# Fitting a minibinder to a glutaredoxin surface

The binder covered a patch of loops and neighboring helices on a glutaredoxin family protein from Micrococcales. The patch combined exposed leucine and tryptophan side chains with charged residues and a stretch of backbone open to hydrogen bonding.

Target sequence: MEAHDSANGPGRKPTVELLTSPGCHLCDQARIDLASVTDPLGITVHEINVEDHLDLLKQHAEEIPVVRIDGVPRDFWRVDTVRISRILRGILEGHDPEEG

Starting binder, 85 residues: SPEIEAEIEEELYRLMREFLEYMRSKGAKQSKEEYVELIEEFMKENGYDLDEEFWNEFREKAKKKISAANAFADVWIEYKLRKAQ

Co-folded model of the target and the binder:
């Protein structure tokens, strides 16, 4: 029961996941680039080896590495650090990610 | 330099898309044997070649890759790293 729910709610920490495969050069670069965005924001990246998750492998094999934010794929192959940073900062501030 | 690295990255993504189109035009179903042969063929046709040791290493590593796109990206990056040496 959410007796004290405000209309927009305060900001929260998003869940950030990096879907990877072992030995993947693009994944190594994406890990570095994503950390450059998430570390300053205090956000932990959860790396998921898709070889341990058949559903993710079937869904994303041609797109690895994939960045997911709150379960939504936001980037593949490379990390657009500017756009990802904007999305994450907006969530931390209680805003919906939106287009300008 | 950063400008050179950015150009190399954009080249990689363009080539990844072109390679996947190439595979599609060949009717490939992404069996590991098929895409390994097609990657080597595509790279050599585009002037990205080294020596037989490099290609033997690629063939072994490619068997463990999850997809053709992933295998192509890795071998092309490895090629570029060795050419930079």
């Amino acid at each position: 029961m959410e007796a004290h729910d405000s209309a927009n709610g305060p900001g929260r920490k998003p869940t950030v996941e990096l879907l990877t495969s072992p030995g993947c050069h693009l994944c190594d670069q994406a890990r570095i680039d994503l950390a450059s965005v998430t570390d300053p924001l205090g956000i932990t990246v959860h790396e998921i080896n898709v070889e341990d998750h058949l559903d993710l492998l079937k869904q994303h094999a041609e797109e690895i590495p994939v960045v997911r934010i709150d379960g939504v794929p936001r980037d593949f192959w490379r990390v657009d650090t500017v756009r990802i940073s904007r999305i994450l900062r907006g969530i931390l501030e209680g805003h919906d990610p939106e287009e300008g | 330099s950063p400008e050179i690295e950015a150009e190399i990255e954009e080249e990689l993504y363009r080539l990844m898309r072109e390679f996947l189109e190439y595979m599609r035009s060949k009717g490939a179903k992404q069996s590991k044997e098929e895409y390994v042969e097609l990657i080597e063929e595509f790279m050599k046709e585009n002037g990205y070649d080294l020596d037989e040791e490099f290609w033997n290493e690629f063939r072994e590593k490619a068997k463990k890759k999850i997809s053709a796109a992933n295998a192509f990206a890795d071998v092309w990056i490895e090629y570029k790293l060795r050419k930079a040496q």

All structures and outcomes here were predicted by computer, and none was checked in the lab.

At the start, the binder's first helix lay against target L26, W77 and R78. Its loop at positions 65 to 67 reached target G23, E51, L57 and A61, among others, and its fourth helix met target H25, L26 and E62. Each mutant was built on and compared with the template, meaning the best design up to that point. Residues belong to the binder unless marked as the target's.

## The binding loop and the start of the fourth helix

With I to V at position 66 and A to I at position 69, the first mutant was predicted to bind much more tightly. V66 kept touching target E51 and L57 but let go of target S21, A61 and I64. I69 retained the backbone hydrogen bond to target E62 and added packing against target E62 and W77, plausibly filling space that alanine had left empty. Neither replacement was tried alone, and both entered the template.

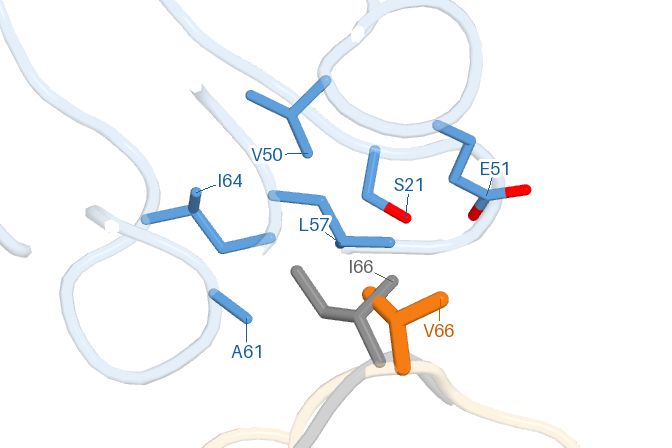
I to V at position 66, with the old side chain gray, the new one orange, and target residues including E51, L57 and I64 blue. Throughout, dashed lines are the polar contacts of just the one model drawn; the text counts only contacts that most of the models share.

A mutant combining R to Y at position 24, Y to H at position 35, S to Y at position 67 and I to N at position 69 came out far behind in the prediction. It could not be placed reliably on the target. Losing the S67 hydrogen bonds to target A61 and E62, or the nonpolar bulk of I69, may have contributed.

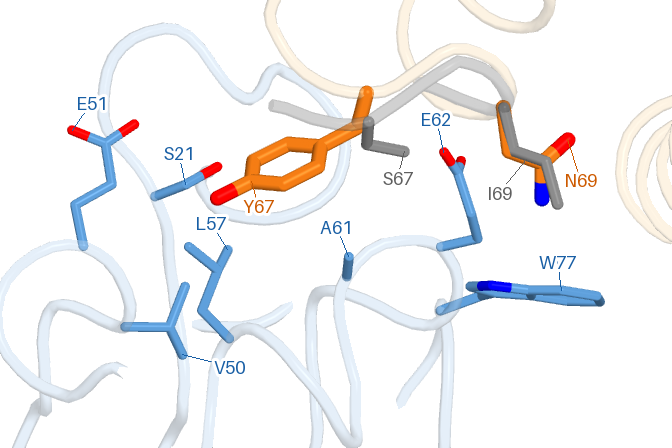
S to Y at position 67 and I to N at position 69, with target A61, E62 and W77.

Y to Q at position 13, S to I at position 67, N to V at position 70 and D to S at position 74 gave a much weaker expected binder. Its binding geometry was also uncertain. The old side chains suggested what was at stake: Y13 had rested against target L26 and R78, N70 had touched target C24, and S67 and D74 had supplied hydrogen bonds.

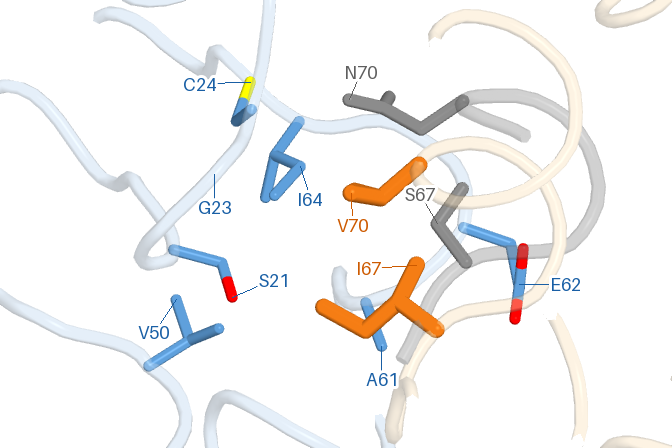
S to I at position 67 and N to V at position 70, with target C24, A61 and E62.

Predicted binding fell sharply with M to W at position 16, V to R at position 66, A to R at position 68 and D to Q at position 74. No dependable arrangement emerged. Every replacement added bulk, so crowding was a possible cause, for instance where M16 had met target L26 and W77.

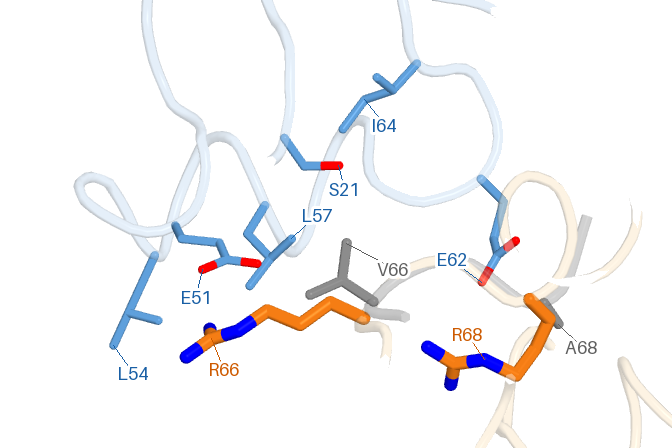
V to R at position 66 and A to R at position 68, with target E51, L57 and E62.

E to K at position 3, Y to L at position 35, V to A at position 66 and W to F at position 76 left predicted binding about the same, so the template stayed. Positions 3 and 76 had no lasting target contacts, L35 touched target E62 as tyrosine had, and A66 still reached target L57. The template's salt bridge from R24 to target E63 disappeared, suggesting that it was dispensable.

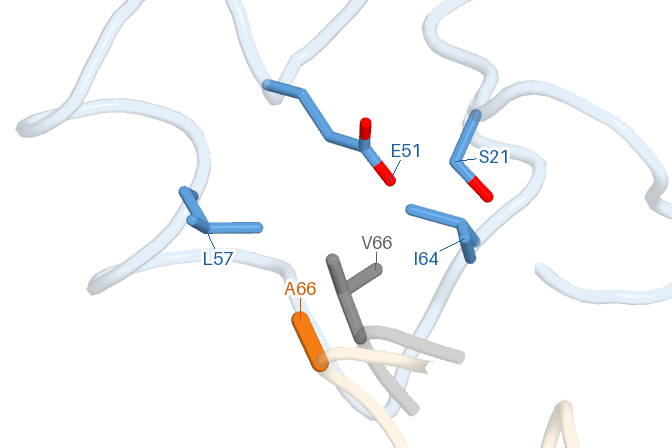
V to A at position 66, with target E51 and L57.

The mutant carrying L to E at position 20, V to A at position 66, S to A at position 67 and I to M at position 69 was predicted to bind far more weakly. A66 had just been tolerated, and M69 kept isoleucine's partners. The likelier causes were A67, which lacked serine's hydrogen bonds, and E20, which put a charge against the ring of target W77.

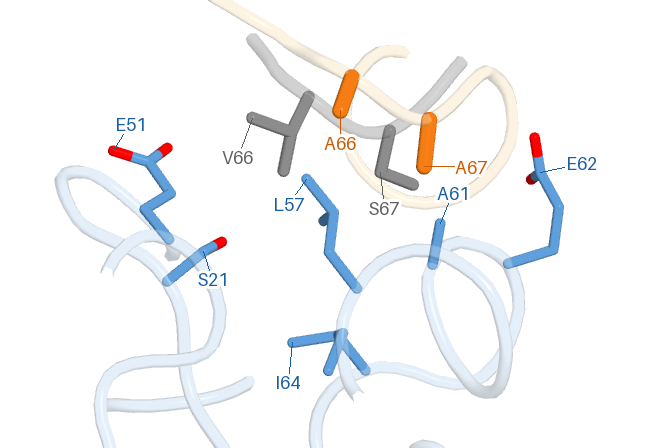
V to A at position 66 and S to A at position 67, with target L57, A61 and E62.

## The first helix beside target L26 and W77

E to Y at position 9 with R to E at position 17 came out ahead in the prediction, and both were carried forward. Whereas E9 had made no stable contact, Y9 lay against target L26. E17 settled against target W77, which arginine had only grazed. Fuller coverage of these nonpolar side chains probably helped, although the credit could not be divided.

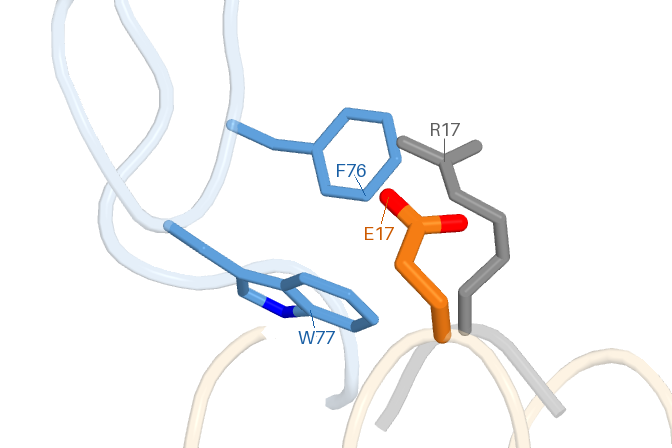
R to E at position 17, with target F76 and W77.

## Around target E62, L57 and H25

Pairing S to E at position 67 with N to Y at position 70 was expected to make a far weaker binder. E67 gave up serine's hydrogen bonds and brought a negative charge near target E62. Y70 formed new hydrogen bonds to the target backbone, but the backbone of A68 and I69 lost its hold on target E62. Free NH groups at the start of a helix suit a carboxylate well, so that loss was probably costly.

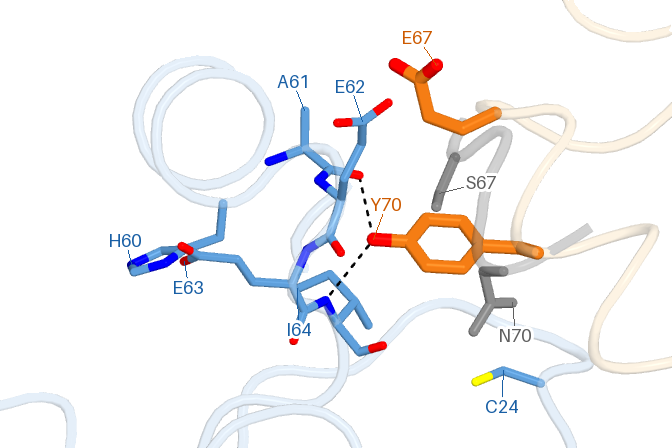
N to Y at position 70 and S to E at position 67, with target A61, E62, E63 and I64.

After V to L at position 66 and E to M at position 78, the mutant was predicted to bind more weakly. L66 kept valine's partners. M78 still touched target H25 but lacked glutamate's hydrogen bond to it, and N70 drifted off target C24. Either loss could have mattered.

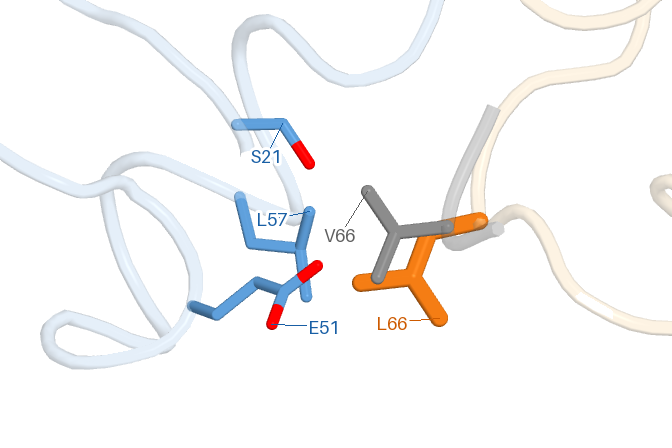
V to L at position 66, with target S21, E51 and L57.

The prediction put a mutant with L to E at position 12, E to Q at position 17, L to V at position 20 and V to I at position 66 far behind. E12 gained a hydrogen bond to target H25, but the binder shifted. Y9 and Y13 left target L26, and E10 lost its salt bridge to target R78. The new contacts apparently did not compensate.

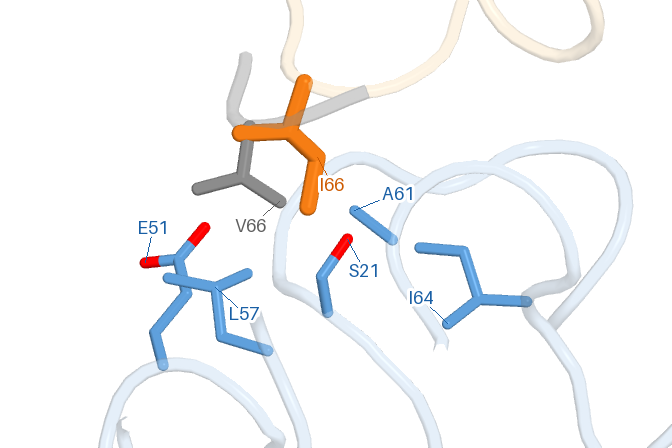
V to I at position 66, with target E51, L57 and I64.

Y to E at position 35 plus N to F at position 70 greatly weakened modelled binding. Position 35 now presented a like charge to target E62 in place of an aromatic ring. F70 gained contacts with target S21 and C27, yet S67 and A68 lost their hydrogen bonds to target E62. Repulsion, crowding or both may have disturbed that site.

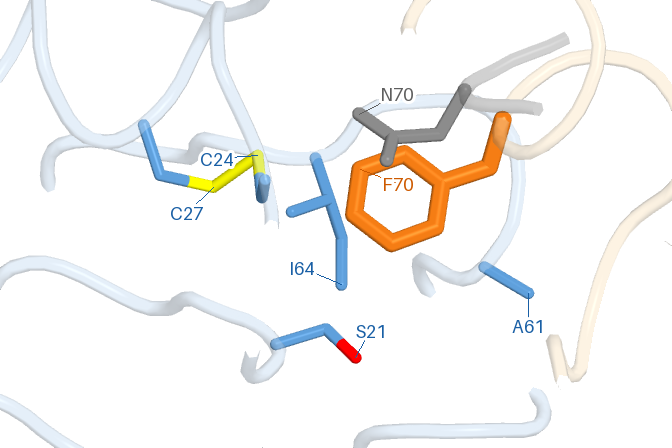
N to F at position 70, with target S21, C24, C27 and I64.

K to S at position 65 and V to P at position 66 came out level in the prediction and were not kept. Proline preserved the contacts with target E51 and L57. S65 dropped lysine's hydrogen bond to the backbone of target G23, which therefore seemed nonessential.

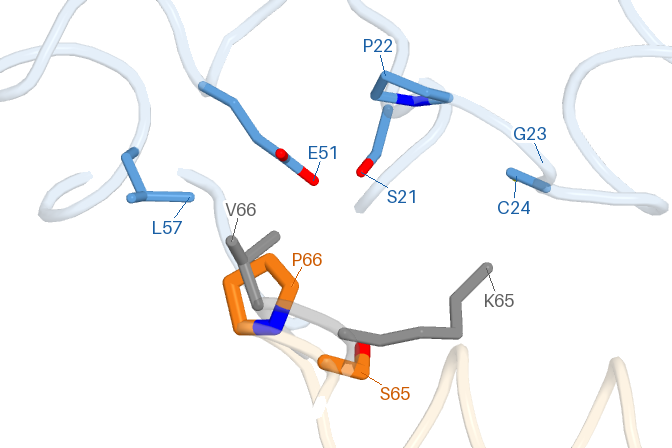
V to P at position 66 and K to S at position 65, with target G23, E51 and L57.

## The second helix and the neighboring helical faces

A mutant with E to R at position 17, Y to F at position 35, K to I at position 65 and I to L at position 69 was expected to be a weaker binder. F35 and L69 kept their predecessors' contacts, while R17 only brushed target W77 and I65 lost the bond to target G23. Similar losses had been tolerated in the preceding mutant, so the contacts offered no clear explanation.

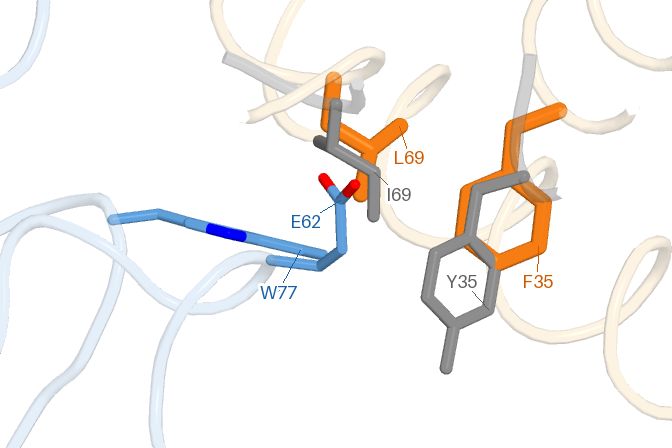
I to L at position 69 and Y to F at position 35, with target E62 and W77.

With P to A at position 2, E to M at position 18, Y to L at position 35 and K to L at position 83, the mutant was predicted to bind more tightly and became the template. Of these positions, only 35 consistently touched the target, meeting target E62 both before and after. The contacts did not account for the gain, and L35 had also appeared in a neutral mutant. An effect on the binder's own fold was possible.

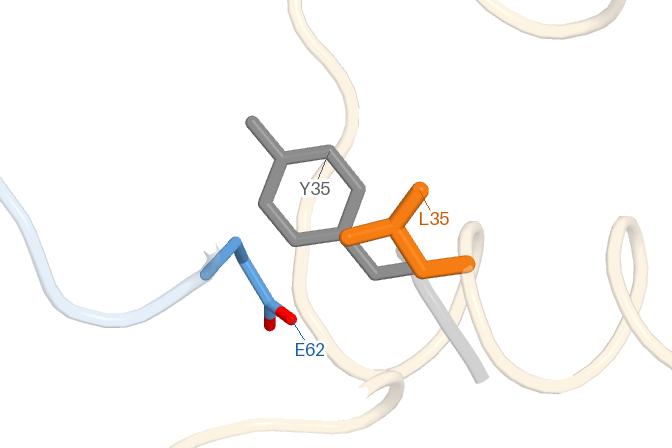
Y to L at position 35, with target E62.

Y to Q at position 13 together with A to V at position 73 came out far behind in the prediction. V73 remained against target L26, but Q13 no longer reached it, and the salt bridge from E10 to target R78 broke. Both mutants containing Q13 fared badly, hinting that the aromatic ring mattered, though neither isolated it.

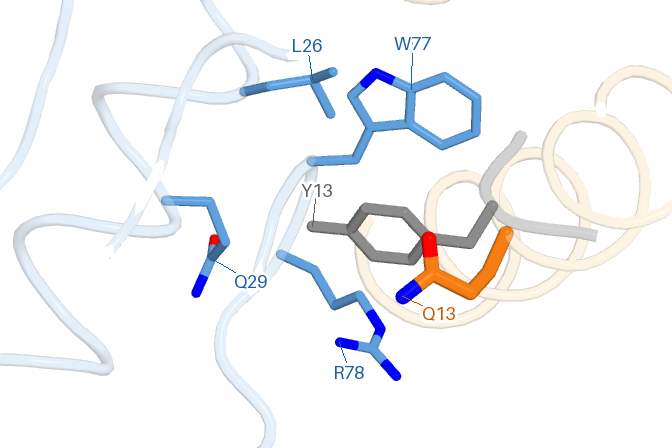
Y to Q at position 13, with target L26, W77 and R78.

Much weaker binding was predicted for L to V at position 20, L to A at position 35, N to S at position 70 and E to L at position 78. V20 still met target W77. However, A35 lost target E62, S70 lost target C24 and I64, and L78 lost target H25. The shorter side chains probably left gaps, and leucine could not replace glutamate's hydrogen bond.

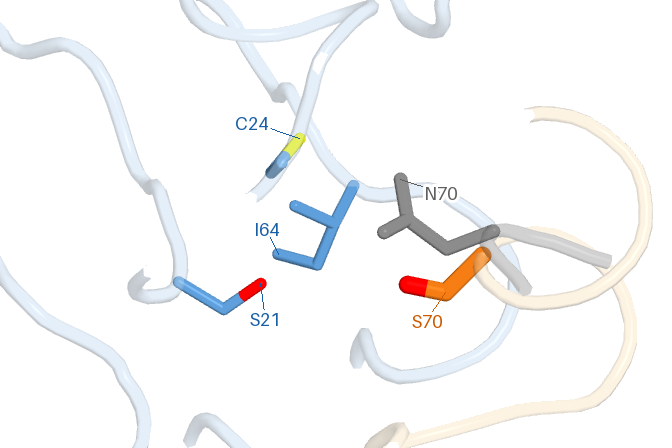
N to S at position 70, with target S21, C24 and I64.

## The whole interface

The best design was the template established by the replacements at positions 2, 18, 35 and 83, which also carried Y9, E17, V66 and I69. It was predicted to bind far more tightly than the starting binder.

Final sequence: SAEIEAEIYEELYRLMEMFLEYMRSKGAKQSKEELVELIEEFMKENGYDLDEEFWNEFREKAKKKVSAINAFADVWIEYKLRLAQ

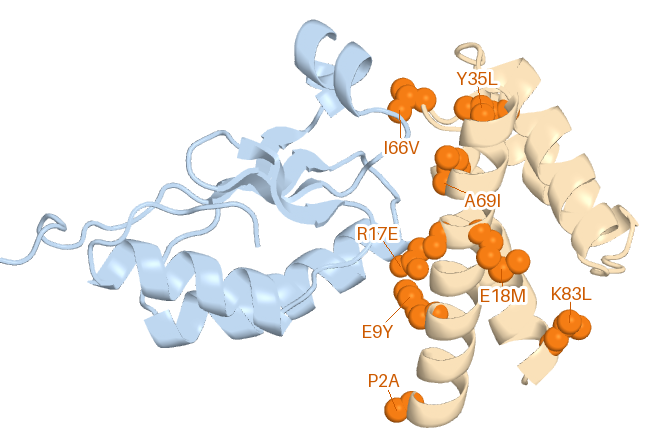
The final complex, with the target pale blue, the binder pale orange, and side chains that differ from the start as orange spheres.

Because replacements always came in groups, preferences at single positions remained inferences. The predictions favored aromatic or aliphatic cover for target L26 and W77, supplied by Y9, Y13, M16, L20, I69 and A73. Acidic side chains flanked that cover, with E10 pairing with target R78, and D74 and E78 hydrogen bonding to target H25.

Around target E62, they favored a small hydrogen-bonding serine at position 67, an unobstructed backbone at positions 68 and 69, and leucine or tyrosine at position 35. A medium-sized asparagine suited position 70, beside target C24 and I64. Position 66 did best with a compact nonpolar residue against target L57, with valine retained and alanine or proline tolerated.

The predictions went against mutants that placed negative charge beside target E62, put bulky side chains at position 67 or 70, or made position 13, 20 or 69 more polar. New contacts did not rescue designs that gave up the hydrogen bonds to target E62 or the cover over target L26.